Client: The target is a putative pre-16S rRNA nuclease from Armatimonadota: MRIAALDYGAKRVGVAVANTELGIPLPAGILPNDLEQIVNWLQRENIERVVVGAPYLMWGEKGERVQEIERFAESLSQRLGIPVELLDERLTTIEAERRLRESNARCAKRKQAVDAVAAALLLEIYLRRLGI

The starting antibody Fv, numbered sequentially along each chain, is: VH: QVQLQQSDAELVKPGASVKISCKASGYTFTSYAMHWVKQKPEQGLEWIGYINPGNGYTKYNEKFKGKATLTADKSSSTAYMQLNSLTSEDSAVYFCKMGPTIYWGQGTTLTVSS VL: DIVMTQSQKFMSTSLGNRVSVTCKASQNIGIRVAWFQQKPGQSPKTLIYSTSNRASGVPDRFTGSGSGTDFTLTINNVQSEDLAEYFCQQSSLYPFTFGGGTKLEIK

Modelled complex:
């Protein structure tokens, strides 16, 4: 099964992909925050399940950002006809920044890579919950 | 307005094949998955699978692999389901639907009788 | 496969009452549950998607709630046109599965 994780940002979306048979999530790049482009990319890659990171507020509260992400996830679900699930991403950005500092990534490229690495971390967490 | 127009009811003999059509209008055909559902009286609803009309990618309920084949024709905005090796267990109403939950076709009644 | 159980196959009520149709999943499935209305001789019509979102054109007297394993369709101020069968469906895990249905009678 091909699974994608999306780190949903205001202007851009970080993407990672895994095949559950291999169990290794890989950063797959950055897309503009444009529903048509994201849907077309996911269809071209034959994605069968999507996980979207949700930046919950302190104590698990849903802010306007999480509500926007819920509407986006619902649009994906209806357009793609595949399972779409939200996952808490409160800690994944911090870990992505730590991993990139260890690799000495350049500053501008580091920020874009953080979104894709955060998507890969989210997907790793999700796969572990599935026992993969 | 979205409309899914299915082909007419079919009466067929066991062992035959049938191809049910679903013509879409009122939306961009390639932008939504097309799903197929089987309904038998007293046995409820079963999900058959979906097709992505843009690239022809399909996913099936394992129960219907080998029984059902999903195809799509982008130029006519029409999805098709072929059912093979028909038996009385295939007698049902079959629906196409846009996405997992949005709009349903009117249904196509299939009767398999000797 | 995820079993979606609608424990009440048949329900009877009076005009203006509130009724609740329940659906239980055999395991935690999150929120990707839809509710459909099917009147005799007709195709299903989507009422609710993703547990609580009303489909376009659906009266606000239809509401959905729940999460995880327990889901509810609530019909407030039941009208005569609500005579139908109601089905839940999950789209969280393959294969997608439906509840067995609940037939609502108006007395």
């Amino acid at each position: 099964m091909r699974i994608a994780a999306l780190d949903y940002g205001a202007k851009r979306v970080g993407v990672a992909v895994a095949n559950t048979e291999l169990g290794i999530p890989l950063p797959a790049g950055i897309l503009p925050n444009d529903l048509e482009q994201i849907v077309n990319w996911l269809q071209r890659e034959n994605i069968e399940r999507v996980v979207v990171g949700a930046p919950y507020l302190m104590w698990g509260e849903k802010g306007e950002r999480v509500q926007e992400i819920e509407r986006f996830a619902e649009s994906l679900s209806q357009r793609l006809g595949i399972p779409v699930e939200l996952l808490d991403e409160r800690l994944t950005t911090i870990e992505a920044e730590r991993r990139l500092r260890e690799s000495n990534a350049r500053c501008a490229k580091r920020k874009q890579a953080v979104d894709a690495v955060a998507a890969a971390l989210l997907l790793e967490i999700y796969l572990r919950r599935l026992g993969i | 307005q979205v409309q899914l127009q299915q082909s007419d009811a079919e009466l067929v003999k066991p062992g035959a094949s049938v191809k049910i059509s679903c013509k879409a209008s009122g939306y961009t055909f390639t932008s939504y998955a097309m799903h197929w559902v089987k309904q038998k009286p007293e046995q409820g609803l079963e999900w058959i699978g979906y097709i992505n009309p843009g690239n022809g990618y399909t996913k099936y309920n394992e129960k219907f692999k080998g029984k059902a084949t999903l195809t799509a024709d982008k130029s006519s905005s029409t999805a098709y389901m072929q059912l093979n090796s028909l038996t009385s267990e295939d007698s049902a109403v079959y629906f196409c639907k846009m996405g997992p939950t949005i709009y349903w076709g009117q249904g196509t009644t299939l009767t398999v009788s000797s | 496969d995820i079993v979606m159980t609608q424990s009440q196959k048949f329900m009877s009520t009076s005009l203006g009452n509130r009724v609740s149709v329940t659906c239980k999943a055999s395991q935690n499935i999150g929120i990707r549950v839809a509710w459909f209305q099917q009147k005799p001789g007709q195709s299903p019509k989507t009422l609710i998607y993703s547990t609580s979102n009303r489909a376009s054109g659906v009266p606000d007297r239809f509401t959905g709630s729940g999460s995880g394993t327990d889901f509810t369709l609530t019909i407030n101020n039941v009208q005569s046109e609500d005579l139908a069968e109601y089905f839940c469906q999950q789209s969280s895990l393959y294969p997608f599965t439906f509840g067995g249905g609940t037939k609502l009678e108006i007395k």

Consultant: Every structure and binding effect here is computed, not measured.

Client: What do heavy-chain H35N and Y57Q do?

Consultant: Predicted affinity is lower, so the starting design remains the reference. In CDR-H1, H35 hydrogen-bonds to the target's G81 backbone, whereas asparagine makes no lasting contact. In CDR-H2, Y57 lies against target N46 and E48 and bonds to E48, whereas glutamine only grazes that loop. Either loss could be responsible.

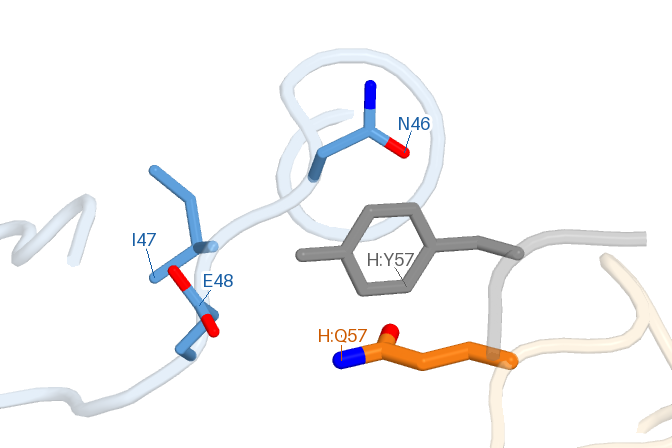
Heavy-chain Y57Q, old side chain gray and new orange, with target N46, I47 and E48 in blue. Throughout, dashed lines are the polar contacts of just the one model drawn; only those that persist from model to model count as bonds in the text.

Client: And heavy-chain P100N, in CDR-H3?

Consultant: This design is predicted to bind better and becomes the reference. Proline rests against target S77, Q78 and G81. Asparagine still touches Q78 and adds a backbone-to-backbone hydrogen bond with it. Proline lacks a backbone NH, so supplying one near the end of the target's helix plausibly explains the gain.

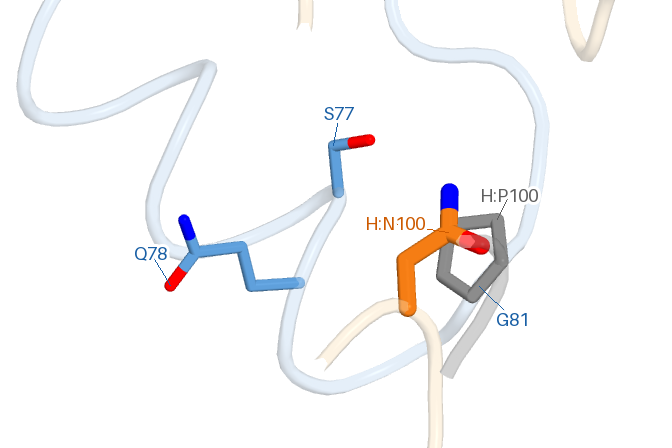
Heavy-chain P100N with target S77, Q78 and G81.

Client: What about heavy-chain H35N with light-chain Y94R?

Consultant: Predicted affinity is much lower. Asparagine again loses target G81. In CDR-L3, Y94 sits against target E48 and P83 and bonds to the E48 backbone, while arginine hardly engages despite its complementary charge. The binding orientation also shifts.

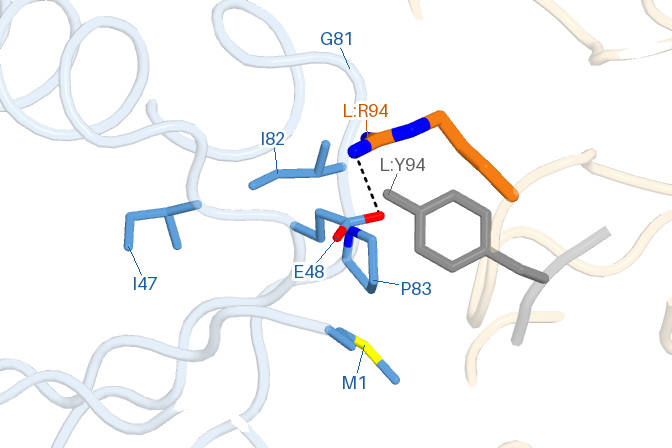
Light-chain Y94R with target E48, I82 and P83.

Client: How do light-chain Y49N and Y94H fare?

Consultant: Predicted affinity is about the same, so the reference stands. At framework position 49, asparagine keeps contact with target E74 but loses Q78. Histidine at 94 stays against target P83 and bonds to the backbone of G81 instead of E48, suggesting that another polar ring can serve.

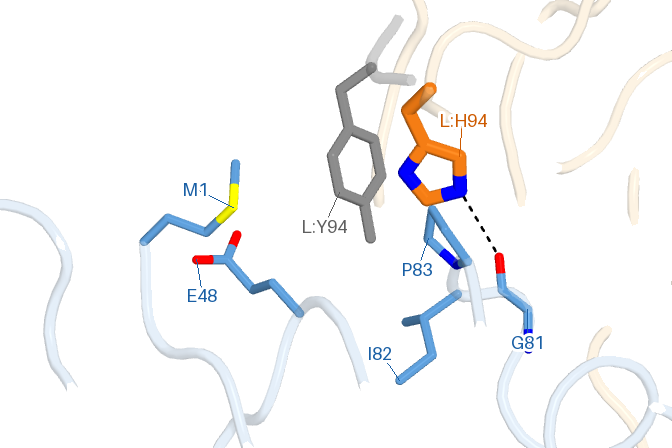
Light-chain Y94H with target E48, G81 and P83.

Client: And heavy-chain S31G, in CDR-H1?

Consultant: It is predicted to bind about equally well and is not kept. Serine's hydrogen bond to target E36 gives way to a bond from the glycine backbone to target R79, perhaps an even trade.

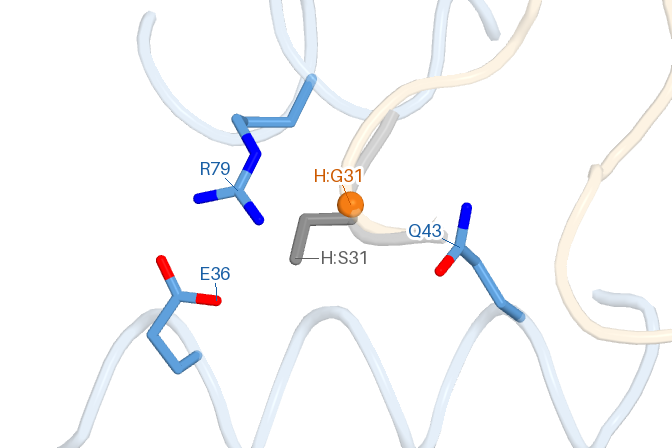
Heavy-chain S31G with target E36, Q43 and R79.

Client: What does heavy-chain K59H do in CDR-H2?

Consultant: Predicted affinity hardly changes, and lysine stays. Its packing and salt bridge with target E48 become a histidine hydrogen bond, so a polar partner may be enough without a full positive charge.

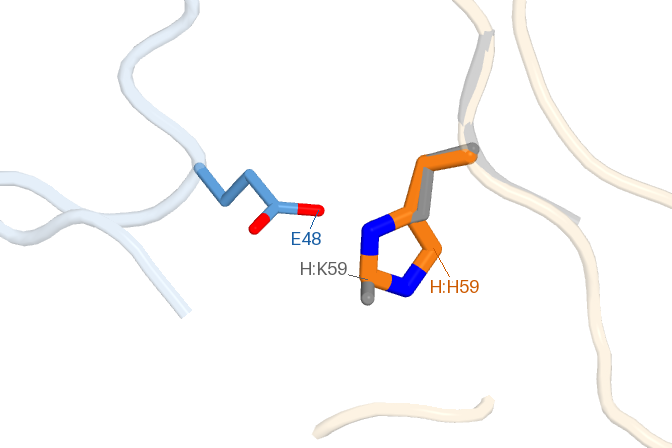
Heavy-chain K59H with target E48.

Client: What about heavy-chain Y57T and N100D?

Consultant: The pair is predicted to bind far worse. Threonine loses tyrosine's hold on target N46 and E48, aspartate loses the backbone bond to target Q78, and the antibody shifts. A negative charge may be unwelcome beside the carbonyls at a helix end, but the two effects cannot be separated.

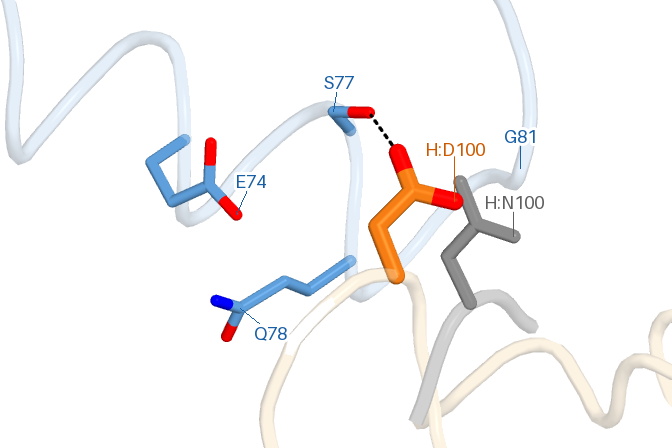
Heavy-chain N100D with target S77, Q78 and G81.

Client: And heavy-chain A33R with K59W?

Consultant: Predicted affinity is far lower. In the reference, A33 in CDR-H1 bonds backbone to backbone with target R79, and K59 pairs with target E48. The mutant cannot be placed reliably on the target, so crowding by the larger side chains is only a guess.

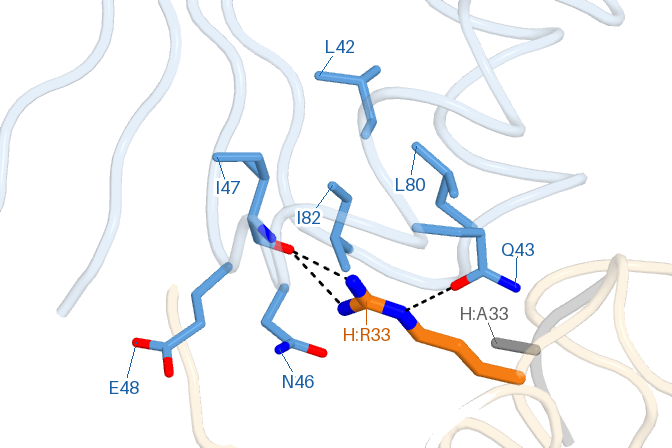
Heavy-chain A33R with target Q43, L80 and I82.

Client: How about heavy-chain G99E with light-chain F96L?

Consultant: This design is predicted to bind much worse, with no trustworthy arrangement of the complex. G99 in CDR-H3 normally skims target Q78, R79 and G81, where glutamate may not fit. F96 in CDR-L3 covers target I82 and P83, a hydrophobic patch that leucine might fill less well.

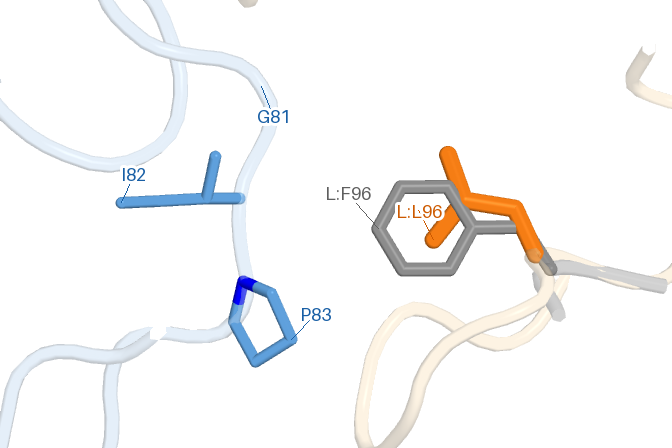
Light-chain F96L, overlaid on the reference pose, with target G81, I82 and P83.

Client: What do heavy-chain Y32F and light-chain L93D do?

Consultant: Predicted affinity is higher, and both join heavy-chain P100N in the reference. Either ring at CDR-H1 position 32 lies against target R79. In CDR-L3, leucine scarcely reaches R49 on a target strand, whereas aspartate forms a salt bridge with it. That is a plausible source of the gain, though this pair alone cannot establish it.

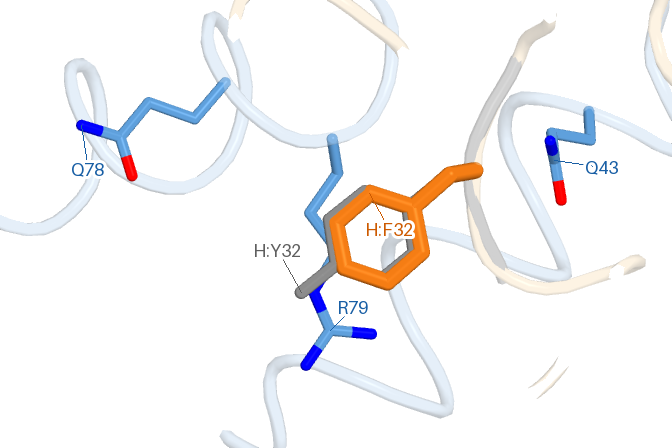
Heavy-chain Y32F with target Q43, Q78 and R79.

Client: And heavy-chain F32L?

Consultant: It is predicted to bind far worse. Leucine still touches target R79, but heavy-chain A33 loses its backbone bond to R79 and its contact with target L80, and heavy-chain H35 loses its bond to the L80 backbone. The ring may hold CDR-H1 in position.

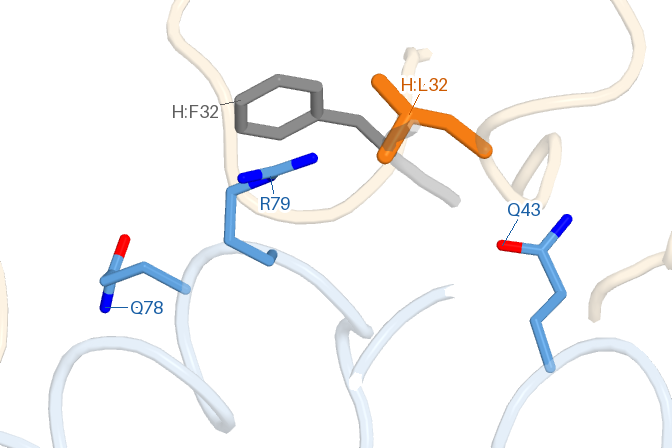
Heavy-chain F32L with target Q43, Q78 and R79.

Client: What about heavy-chain F32Y?

Consultant: Predicted affinity is essentially unchanged, so phenylalanine stays. Tyrosine keeps the packing against target R79 and adds a hydrogen bond to it, with no evident benefit. Since either ring serves, this reversal points to light-chain L93D as the source of the earlier gain.

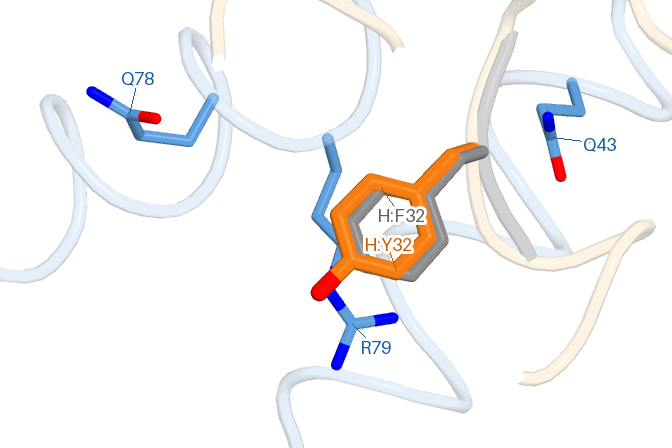
Heavy-chain F32Y with target Q43, Q78 and R79.

Client: How does light-chain Y94L fare?

Consultant: Its predicted affinity is lower. Leucine retains target P83 but gives up tyrosine's contacts with target M1 and E48, including the backbone bond. Hydrophobic bulk alone seems insufficient here.

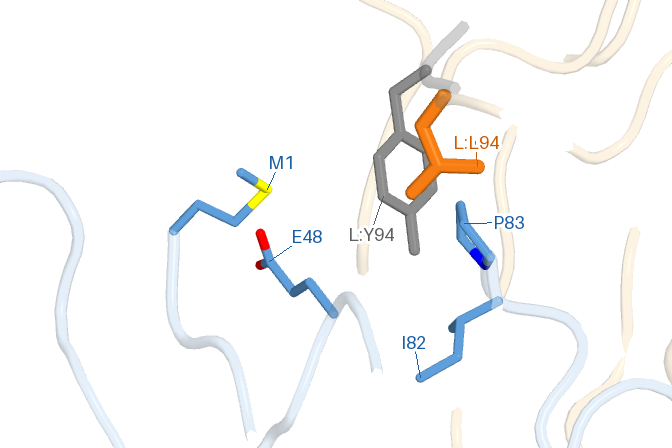
Light-chain Y94L with target M1, E48 and P83.

Client: And heavy-chain N100P with light-chain D93L?

Consultant: Together they are predicted to bind much worse. Proline regains its packing against target S77, Q78 and G81 but loses the backbone bond to Q78, and leucine cannot form the salt bridge with target R49. This fits the idea that those polar links matter.

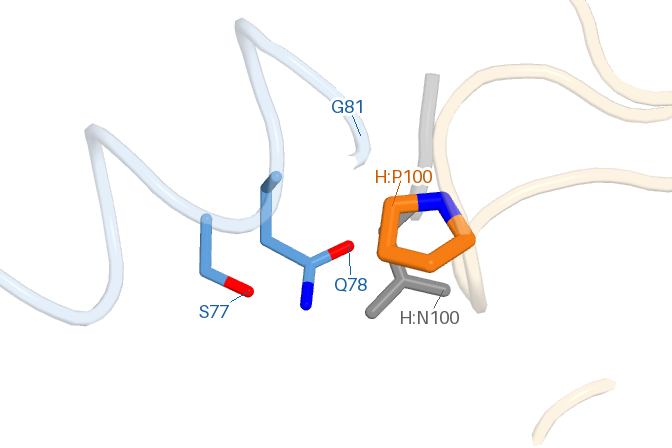
Heavy-chain N100P with target S77, Q78 and G81.

Client: What about heavy-chain A33E with light-chain Y94W?

Consultant: Predicted affinity is much lower. Glutamate loses alanine's backbone bond to target R79 and only brushes L80. Tryptophan keeps the bond to the target's E48 backbone and lies against I82 and P83, so A33E is the likelier cause, although it is not isolated.

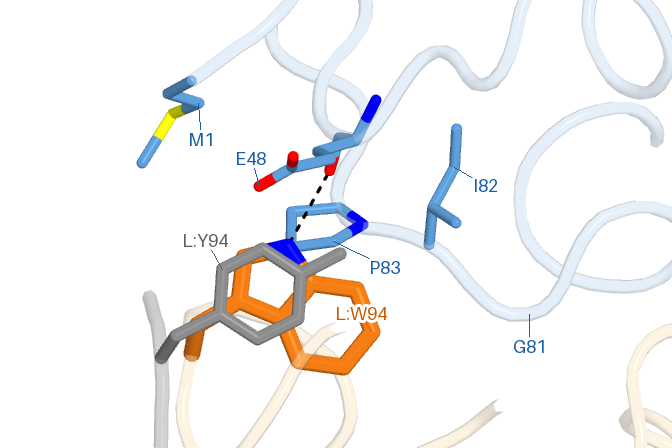
Light-chain Y94W with target E48, I82 and P83.

Client: And heavy-chain G99D with light-chain N53Q?

Consultant: The design is predicted to bind far worse. In the reference, G99 lightly touches target Q78, R79 and G81, and N53 in CDR-L2 just reaches target E74. The mutant's placement is too uncertain for contacts to explain the result. As with G99E, an acidic side chain may not fit where glycine does.

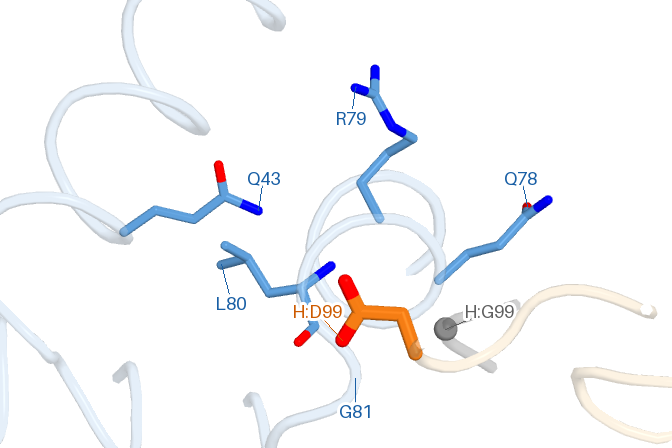
Heavy-chain G99D with target Q78, R79 and G81.

Client: Which design is best overall?

Consultant: The one carrying heavy-chain Y32F and P100N with light-chain L93D. It is predicted to bind far better than the start, and its modelled interface is confident: VH: QVQLQQSDAELVKPGASVKISCKASGYTFTSFAMHWVKQKPEQGLEWIGYINPGNGYTKYNEKFKGKATLTADKSSSTAYMQLNSLTSEDSAVYFCKMGNTIYWGQGTTLTVSS VL: DIVMTQSQKFMSTSLGNRVSVTCKASQNIGIRVAWFQQKPGQSPKTLIYSTSNRASGVPDRFTGSGSGTDFTLTINNVQSEDLAEYFCQQSSDYPFTFGGGTKLEIK

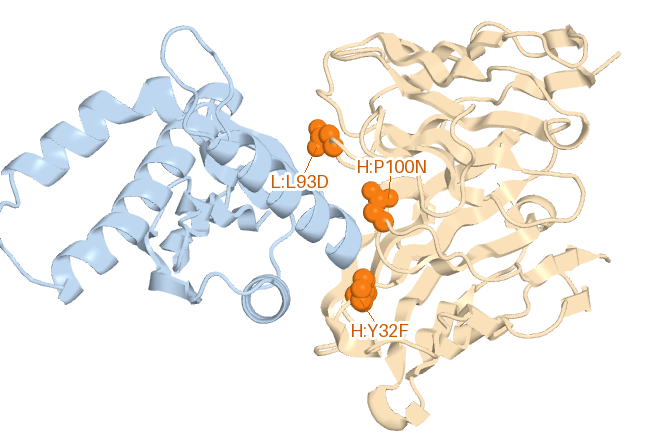
The final complex, target pale blue and binder pale orange, with side chains that differ from the start as orange spheres.

Client: What does this target want from a binder?

Consultant: The predictions favor hydrogen bonds to the target's backbone at the helix end, Q78 to L80, from heavy-chain N100, A33 and H35, supported by an aromatic ring at heavy-chain 32. They favor aromatic cover for target I82 and P83 from heavy-chain Y50 and light-chain F96, with a hydrogen-bonding ring, tyrosine or perhaps histidine, at light-chain 94.

Among the target's charged residues, R49 is best matched by aspartate at light-chain 93, and E48 by heavy-chain Y57 plus lysine or histidine at heavy-chain 59. Target E74 pairs with light-chain R32 and S50, which are never varied.

The predictions disfavor proline at heavy-chain 100 and leucine at heavy-chain 32 or light-chain 94. Larger, charged residues at heavy-chain 33 and 99, and smaller ones at heavy-chain 35 and 57, also look best avoided, though that evidence comes only from paired mutations.